Student: Here is the target, a protease: MTCIIAHTDGVTSFIAGDKLGSNGFTKSVQTEPKVFEKEFIKINDDAGLTRTKEIMAIGYTTSFRMGQLLTYSLNLPQQDANETFPQYLVLKVIPIIRQMFKEEWGSRDPSQEVGGGQFIILHNHTIYEVQEDFSVLQPKTRITAVGSGTYHAIAAMQAYIEVENESKVPLHERIKSIFKIVSDNVTSVSAEFDVLKY

And here is the starting minibinder: GRDRRRGFSERDFRRLRQSDPAEVRKFVRAMDKLRDRFESLDELFRVFYDVIRNIPEFRDYARRHFGDFDRRFRR

A model of the two together, with the target as the first chain:
């Protein structure tokens, strides 16, 4: 029901998501984006004197409730000077998300792993994929897609990469084309989309 | 109907790679980069054809060149 795509070449990046929602009976384009930013503080020295305001972009799949929790209930802890972003993500961010999902969304069966769905985090031109078991993958590829229509999405993204040095099509129009192509071939994805570019 | 054409195979891909116009090389590079993401080469080919017929830099050449492959593999 959701298509999230992300791209990076290490210098520029984007994350984008379609806008289709369903209650199981009807489908409509939703006003709330499936991709959004979360702010956090990074401590840059051991004494704590240098601090920067940082962002990560998140694109979610699986459930609108999950997305609402990530959007409105997630408060990010600070990243300490001795933590890489992957360490911060795995050791501090993921446990908070997992506990939030358990408390506010999660499984009624205590023997069952708390279902997280898949979502993408984009930070400093690096893509991180959070799996349903909360493992974090950092793909070496320039492109990632999760959710519905993934096969068409990665195929379209790869096609545009192969022609990127000769193409006259601006980035926004390429992204629009990707969602149109996916939507034409996958009924659970809208051509309408939101995008965050970096 | 007609007999379903055979699926797109490794042999077909080798023939395509050997054909060597510049536009075919873009197609071949894309398929090589994508093949581990799909269950079969035939599935990849069908999806990728659905995609490239709508991308300007592939569209005109793809229609001419893949018309021969399309007759063998589509439907």
């Amino acid at each position: 029901m959701t298509c999230i795509i992300a791209h990076t070449d290490g210098v520029t990046s984007f994350i984008a998501g379609d806008k289709l929602g369903s209650n199981g009976f009807t489908k409509s384009v939703q006003t709330e984006p499936k991709v959004f930013e979360k702010e956090f503080i990074k401590i840059n020295d051991d004494a704590g004197l240098t601090r920067t305001k940082e962002i990560m972009a998140i694109g979610y799949t699986t459930s609108f409730r999950m997305g609402q929790l990530l959007t409105y209930s997630l408060n990010l802890p600070q990243q300490d000077a001795n933590e890489t972003f992957p360490q911060y993500l795995v050791l501090k961010v993921i446990p908070i998300i997992r506990q939030m999902f358990k408390e506010e969304w999660g499984s009624r069966d205590p023997s069952q792993e708390v279902g997280g769905g898949q979502f993408i985090i984009l930070h400093n031109h690096t893509i991180y994929e959070v799996q349903e078991d909360f493992s974090v993958l950092q793909p070496k590829t320039r492109i990632t897609a999760v959710g519905s229509g993934t096969y068409h999405a990665i195929a379209a993204m790869q096609a545009y990469i192969e022609v990127e040095n000769e193409s006259k099509v601006p980035l926004h129009e390429r992204i629009k084309s990707i969602f149109k192509i996916v939507s034409d071939n996958v009924t659970s994805v809208s051509a309408e989309f939101d995008v965050l570019k970096y | 109907g007609r007999d379903r054409r055979r699926g797109f195979s490794e042999r077909d891909f080798r023939r395509l790679r050997q054909s060597d116009p510049a536009e075919v090389r873009k197609f071949v590079r894309a398929m090589d980069k994508l093949r581990d993401r799909f269950e079969s080469l035939d599935e990849l080919f069908r999806v990728f054809y659905d995609v490239i017929r709508n991308i300007p830099e592939f569209r005109d050449y793809a229609r001419r060149h893949f018309g021969d492959f399309d007759r063998r593999f589509r439907r």

How does it sit?

Tutor: Every structure and outcome here is computed rather than measured, with each effect reflecting how a prediction rates the interface. The binder lays its second and third helices and adjoining loops over a mostly helical patch. Its L34, F38, V47, F48, V51, I55 and F58 cover a largely nonpolar stretch including the target's Y151, I154, A155, A159, V163 and I181. Alongside, its K26, R29 and K33 form salt bridges with the target's E162 and E166. Throughout, residues numbered above 75 belong to the target.

Student: What happens with K26E, F38L, F48L and F58A together?

Tutor: K26 touches V163 and pairs with E166, F38 lies against Y151 and I154, F48 against A155 and A159, and F58 against A159 and V163. This candidate scores far below the start, with no reliable placement on the target. Putting an acid near E166 while shrinking the aromatic side chains probably costs both attraction and packing, though no single replacement can be blamed.

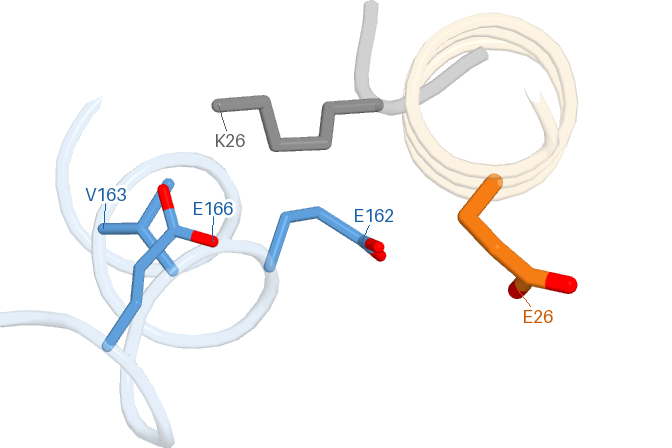
K26E near the target's E162, V163 and E166, with the variant overlaid on the earlier pose, the old side chain gray, the new one orange and target residues blue. In every panel, a dashed line is a polar contact in that particular model; some don't hold up in repeat predictions, and the text doesn't count them.

Student: What about A22R, K33R, E43Q and D50E?

Tutor: A22 has no regular contact, K33 meets Q158 and E162, E43 grazes Y151, and D50 grazes H152 and N185. The candidate is expected to enhance affinity and becomes the running best, carrying all these replacements forward. R33 keeps the lysine's contacts, Q43 rests on Y151, and E50 hydrogen-bonds to H152, while R22 makes no lasting contact. The binder's E39 also gains a hydrogen bond to Y151. Better polar contacts at this edge may explain the gain, but the credit belongs to the group.

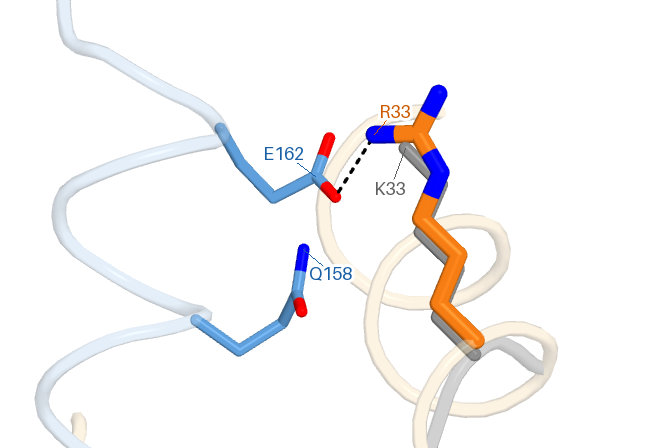
K33R beside the target's Q158 and E162.

Student: F48 sits against A155 and A159. How does F48M fare?

Tutor: It scores level with the running best and is not kept. M48 retains only the A155 contact. Methionine is flexible and nonpolar, so it seems able to cover enough of this surface without a ring.

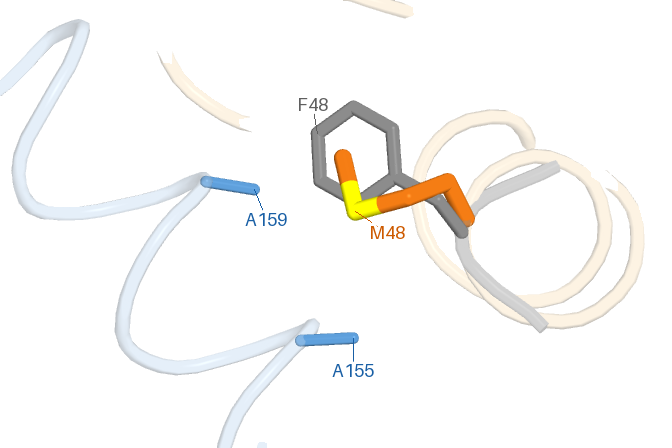
F48M beside the target's A155 and A159.

Student: And V51A, in the third helix?

Tutor: V51 nestles among H152, A155, A156 and I181. The replacement is expected to reduce affinity sharply. A51 contacts Y160 instead, and the binder's N54 leaves I181. Target alanines leave room for a partner's side chain, and valine's branches probably fill that space as a lone methyl group cannot.

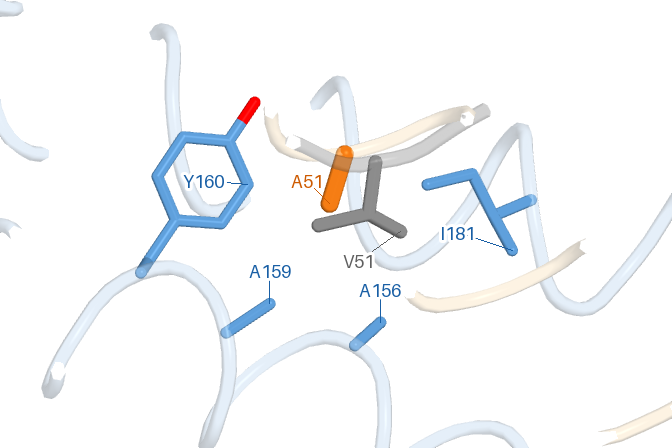
V51A with the target's A156, A159, Y160 and I181, the old binder overlaid on the new pose.

Student: F27, in the second helix, has no persistent contact with the target. What does F27I do?

Tutor: It outperforms the running best in silico and takes its place. I27 stays off the target too, but other contacts change. The binder's R22 gains a salt bridge with E166, and A30 settles against Q158. Meanwhile L34 leaves A155, F48 leaves A159, and R37 loses a hydrogen bond to the backbone of I143. The replacement may adjust how the helix sits, though these mixed changes offer no clear explanation.

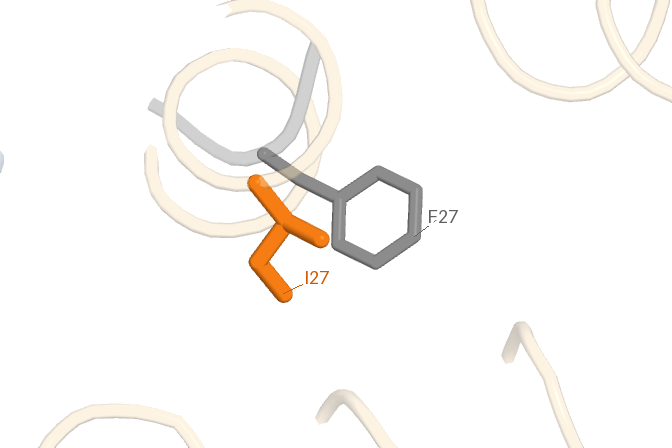
F27I, with no target residue near enough to draw.

Student: With I27 in place, V51 still contacts H152, A155, A156 and I181. What does V51A do now?

Tutor: It is far inferior by the score. A51 only brushes A156, A159, Y160 and I181. L34 regains A155, but A30 loses Q158 and N54 loses I181. The same result in both backgrounds supports the idea that this site needs valine's bulk.

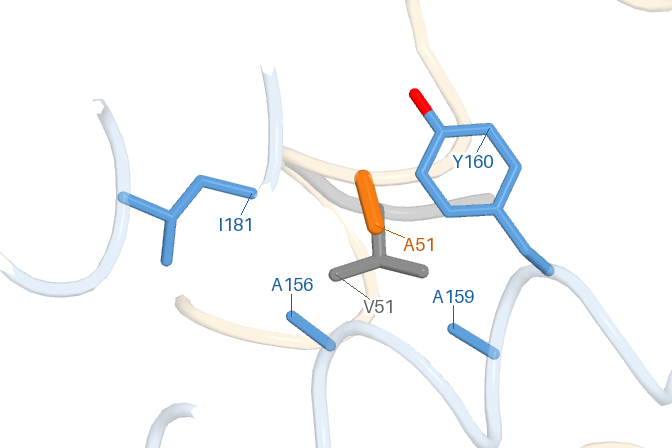
V51A in the I27 background with the target's A156, A159, Y160 and I181, the old binder overlaid on the new pose.

Student: How about R22K, E39Q, V47T and V51Q?

Tutor: R22 pairs with E166, E39 hydrogen-bonds to Y151, V47 rests on Y151 and H152, and V51 occupies the site just described. The candidate badly underperforms the running best in silico, and its position on the target is uncertain. Polar groups in place of the valines could be costly to bury, although the other replacements may contribute.

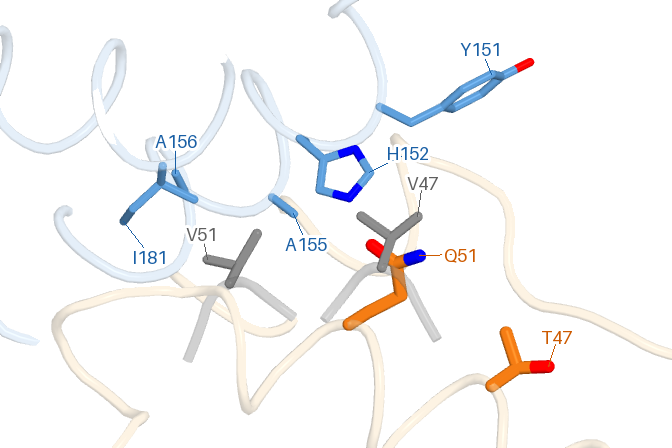
V51Q and V47T near the target's Y151, H152, A155, A156 and I181, with the variant overlaid on the earlier pose.

Student: P56, in the loop after the third helix, just grazes Y160. What comes of P56L?

Tutor: A large reduction in affinity is expected. L56 holds no contact, and the binder shifts. E57 loses V163 and its hydrogen bond to S167, F58 trades A159 for Y160 and V169, and E39 now lies against Y151. Proline restricts the backbone, so it probably shapes the loop that positions its neighbours.

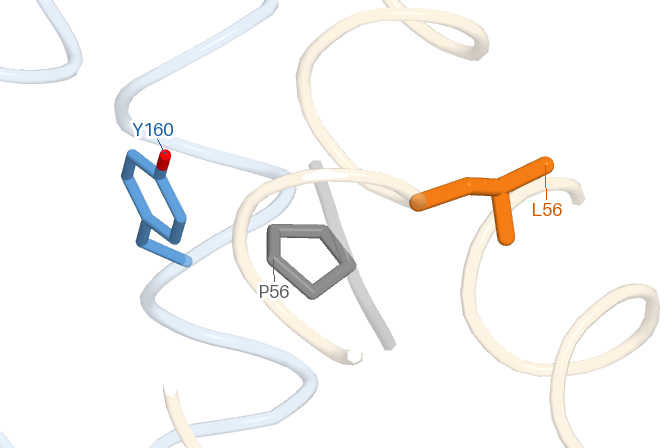
P56L beside the target's Y160.

Student: Suppose we combine K26S, R29K, E50G and I55K?

Tutor: K26 and R29 both lie against E162, forming salt bridges with E166 and E162 respectively. E50 bonds to H152 and touches N185, while I55 covers Y160 and I181. This scores far below the running best and yields no dependable pose. Glycine can weaken a helix, and lysine brings charge to a nonpolar contact, so several causes are plausible.

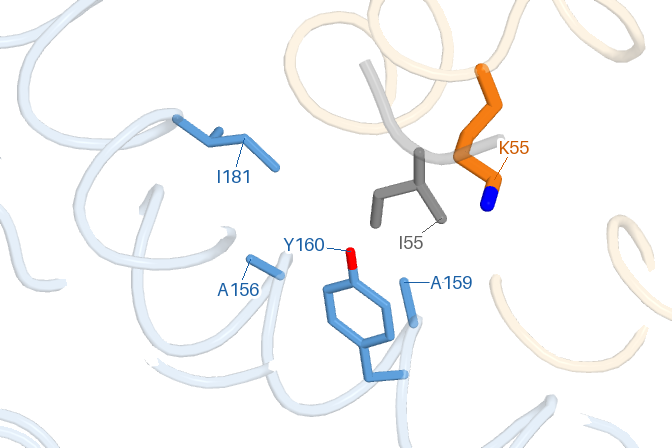
I55K near the target's A156, A159, Y160 and I181, with the variant overlaid on the earlier pose.

Student: What about R29F, R33Y, R37Q and I55T?

Tutor: R29 and R33 pair with E162, R33 also touches Q158, R37 rests on I154, and I55 on Y160 and I181. The set is expected to reduce affinity greatly. The binder moves, leaving F29, Y33 and T55 without stable contacts and Q37 against Y151. L34 and F38 exchange I154 for A155 and H152 respectively, A30 leaves Q158, and K26 bonds to the backbone of E162. Aromatic rings cannot replace salt bridges, and threonine offers less nonpolar surface; either could matter.

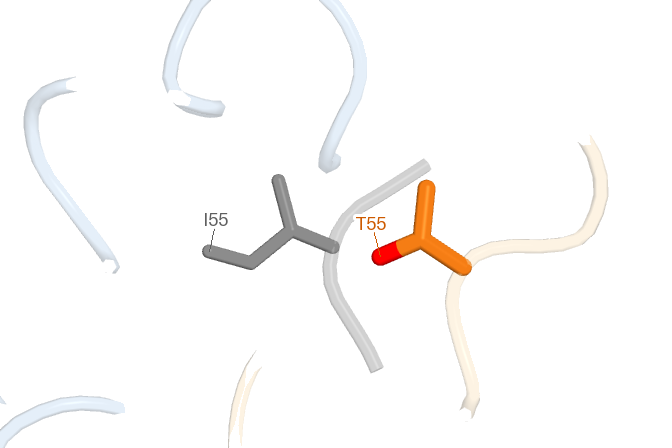
I55T, with the old binder overlaid on the new pose and no target residue near enough to draw.

Student: And R33Y with F38D, V47T and E50L?

Tutor: R33 meets Q158 and E162, F38 covers Y151 and I154, V47 touches Y151 and H152, and E50 reaches H152 and N185. By the score, this candidate is much inferior, and no trustworthy pose emerges. It makes nonpolar contacts polar and removes charged partners elsewhere, which probably mismatches the surface in both directions.

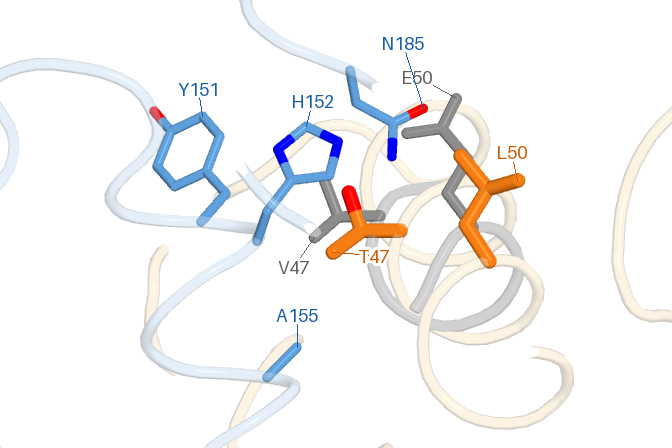
V47T and E50L near the target's Y151, H152, A155 and N185.

Student: How do A30Q, R33H, V47G and N54H fare?

Tutor: A30 and R33 both face Q158 and E162, V47 lies on Y151 and H152, and N54 on I181. In silico the candidate underperforms by a wide margin, with no convincing placement. Glutamine may crowd position 30, histidine is usually uncharged, and glycine removes the valine's packing altogether. Their effects cannot be separated.

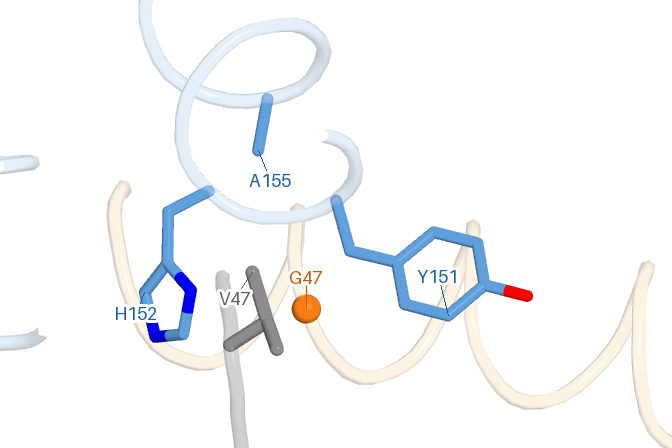
V47G near the target's Y151, H152 and A155.

Student: K26 touches E162 and forms a salt bridge with E166. What does K26M do alone?

Tutor: Expected affinity is essentially unchanged, so K26 stays. M26 lies against E162 and V163. That salt bridge seems dispensable here, perhaps because methionine's packing compensates.

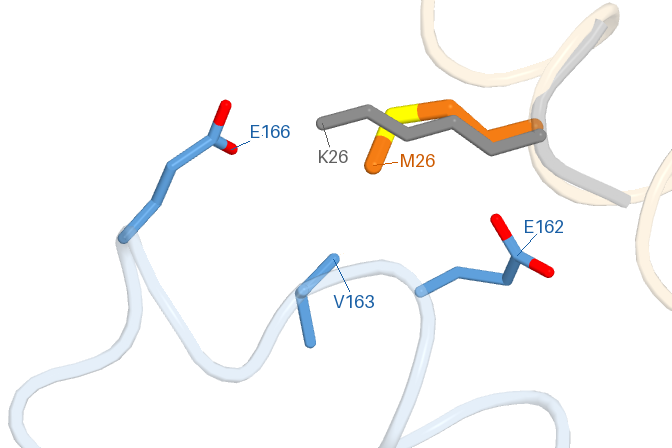
K26M beside the target's E162, V163 and E166.

Student: What happens with R33K, E39L, I52Q and E57I?

Tutor: R33 contacts Q158 and E162, E39 bonds to Y151, I52 has no regular target contact, and E57 touches V163 and bonds to S167. The result scores far below the running best. K33 keeps only Q158, L39 skims Y151, Q52 stays off the target, and I57 rests on V163, E166 and S167 without a hydrogen bond. R22 loses its salt bridge too. The combined loss of polar contacts may be responsible, or Q52 may disturb the binder's own packing.

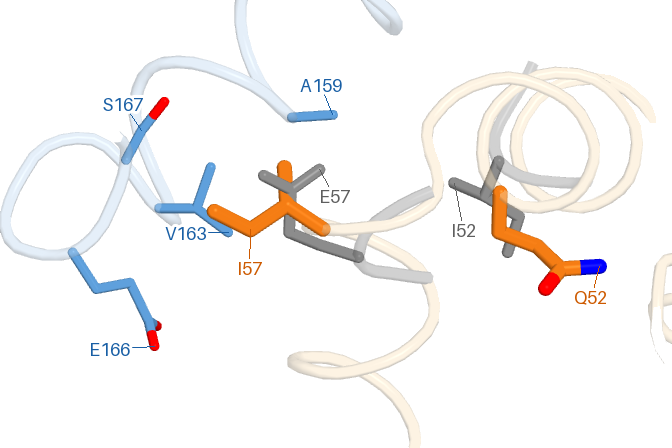
E57I and I52Q, with the target's A159, V163, E166 and S167.

Student: N54 rests on I181. What about N54Q?

Tutor: It ties with the running best in silico and is not adopted. Q54 keeps I181 and adds a hydrogen bond to D184. Exposed hydrogen bonds compete with water, which may be why this one brings no clear gain.

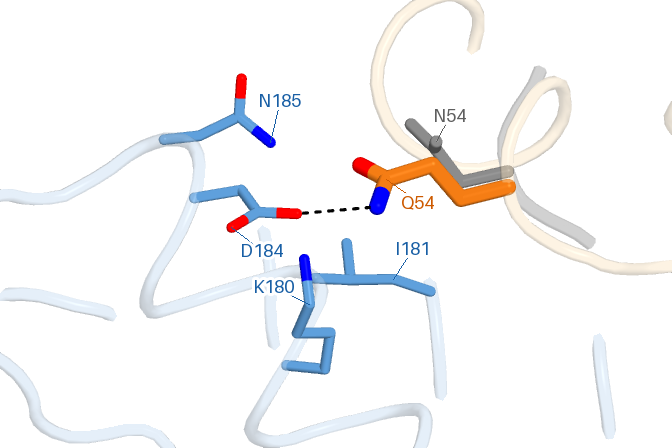
N54Q near the target's K180, I181, D184 and N185.

Student: F66, in the fourth helix, has no lasting target contact. And F66L?

Tutor: It is comparable by the score, so F66 remains. L66 also stays off the target. L34 regains A155 and R37 its bond to the I143 backbone, while R22 loses E166 and A30 loses Q158. Since the latter contacts can go without a clear penalty, they may not fully explain the gain from F27I.

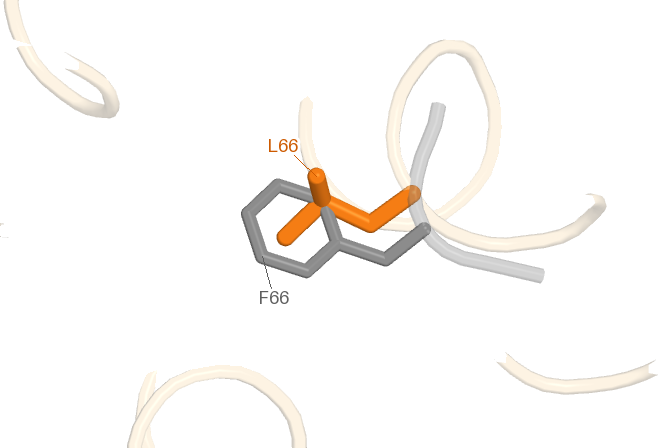
F66L, with no target residue near enough to draw.

Student: Which design comes out best overall?

Tutor: The one carrying A22R, F27I, K33R, E43Q and D50E. It scores far above the start, and its interface is predicted with confidence. Its sequence is: GRDRRRGFSERDFRRLRQSDPREVRKIVRAMDRLRDRFESLDQLFRVFYEVIRNIPEFRDYARRHFGDFDRRFRR

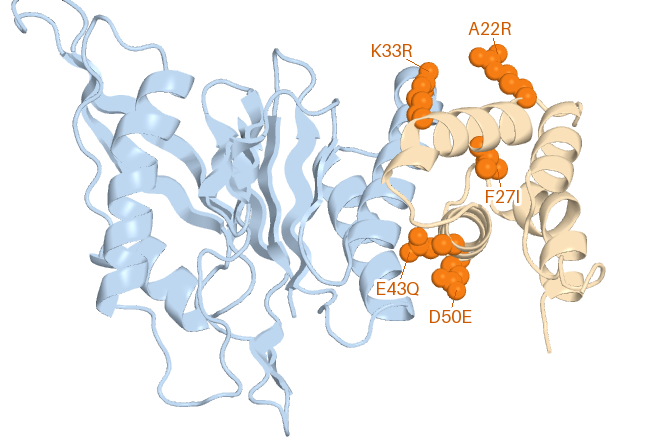
The whole final complex, with the target pale blue, the binder pale orange and side chains that differ from the start as orange spheres.

Student: So what does this target want from a binder?

Tutor: The predictions favor a nonpolar centre with polar edges. The firmest evidence is for valine at binder position 51, filling the space among the target's H152, A155, A156 and I181, and for proline at 56, apparently shaping the loop. Around them, the best design uses nonpolar L34, F38, V47, I55 and F58, with phenylalanine or methionine acceptable at 48. Isoleucine is favored over phenylalanine at 27, despite making no steady target contact.

At the edges, the predictions favor positive side chains at 29 and 33 facing the target's E162, and polar partners at 39, 50 and 57 for its Y151, H152 and S167, though that evidence comes from grouped replacements. Position 26 tolerates methionine, and 54 glutamine. Avoid alanine at 51 and leucine at 56, and be wary of combinations that shrink the central nonpolar side chains, make them polar, or strip the charges facing E162.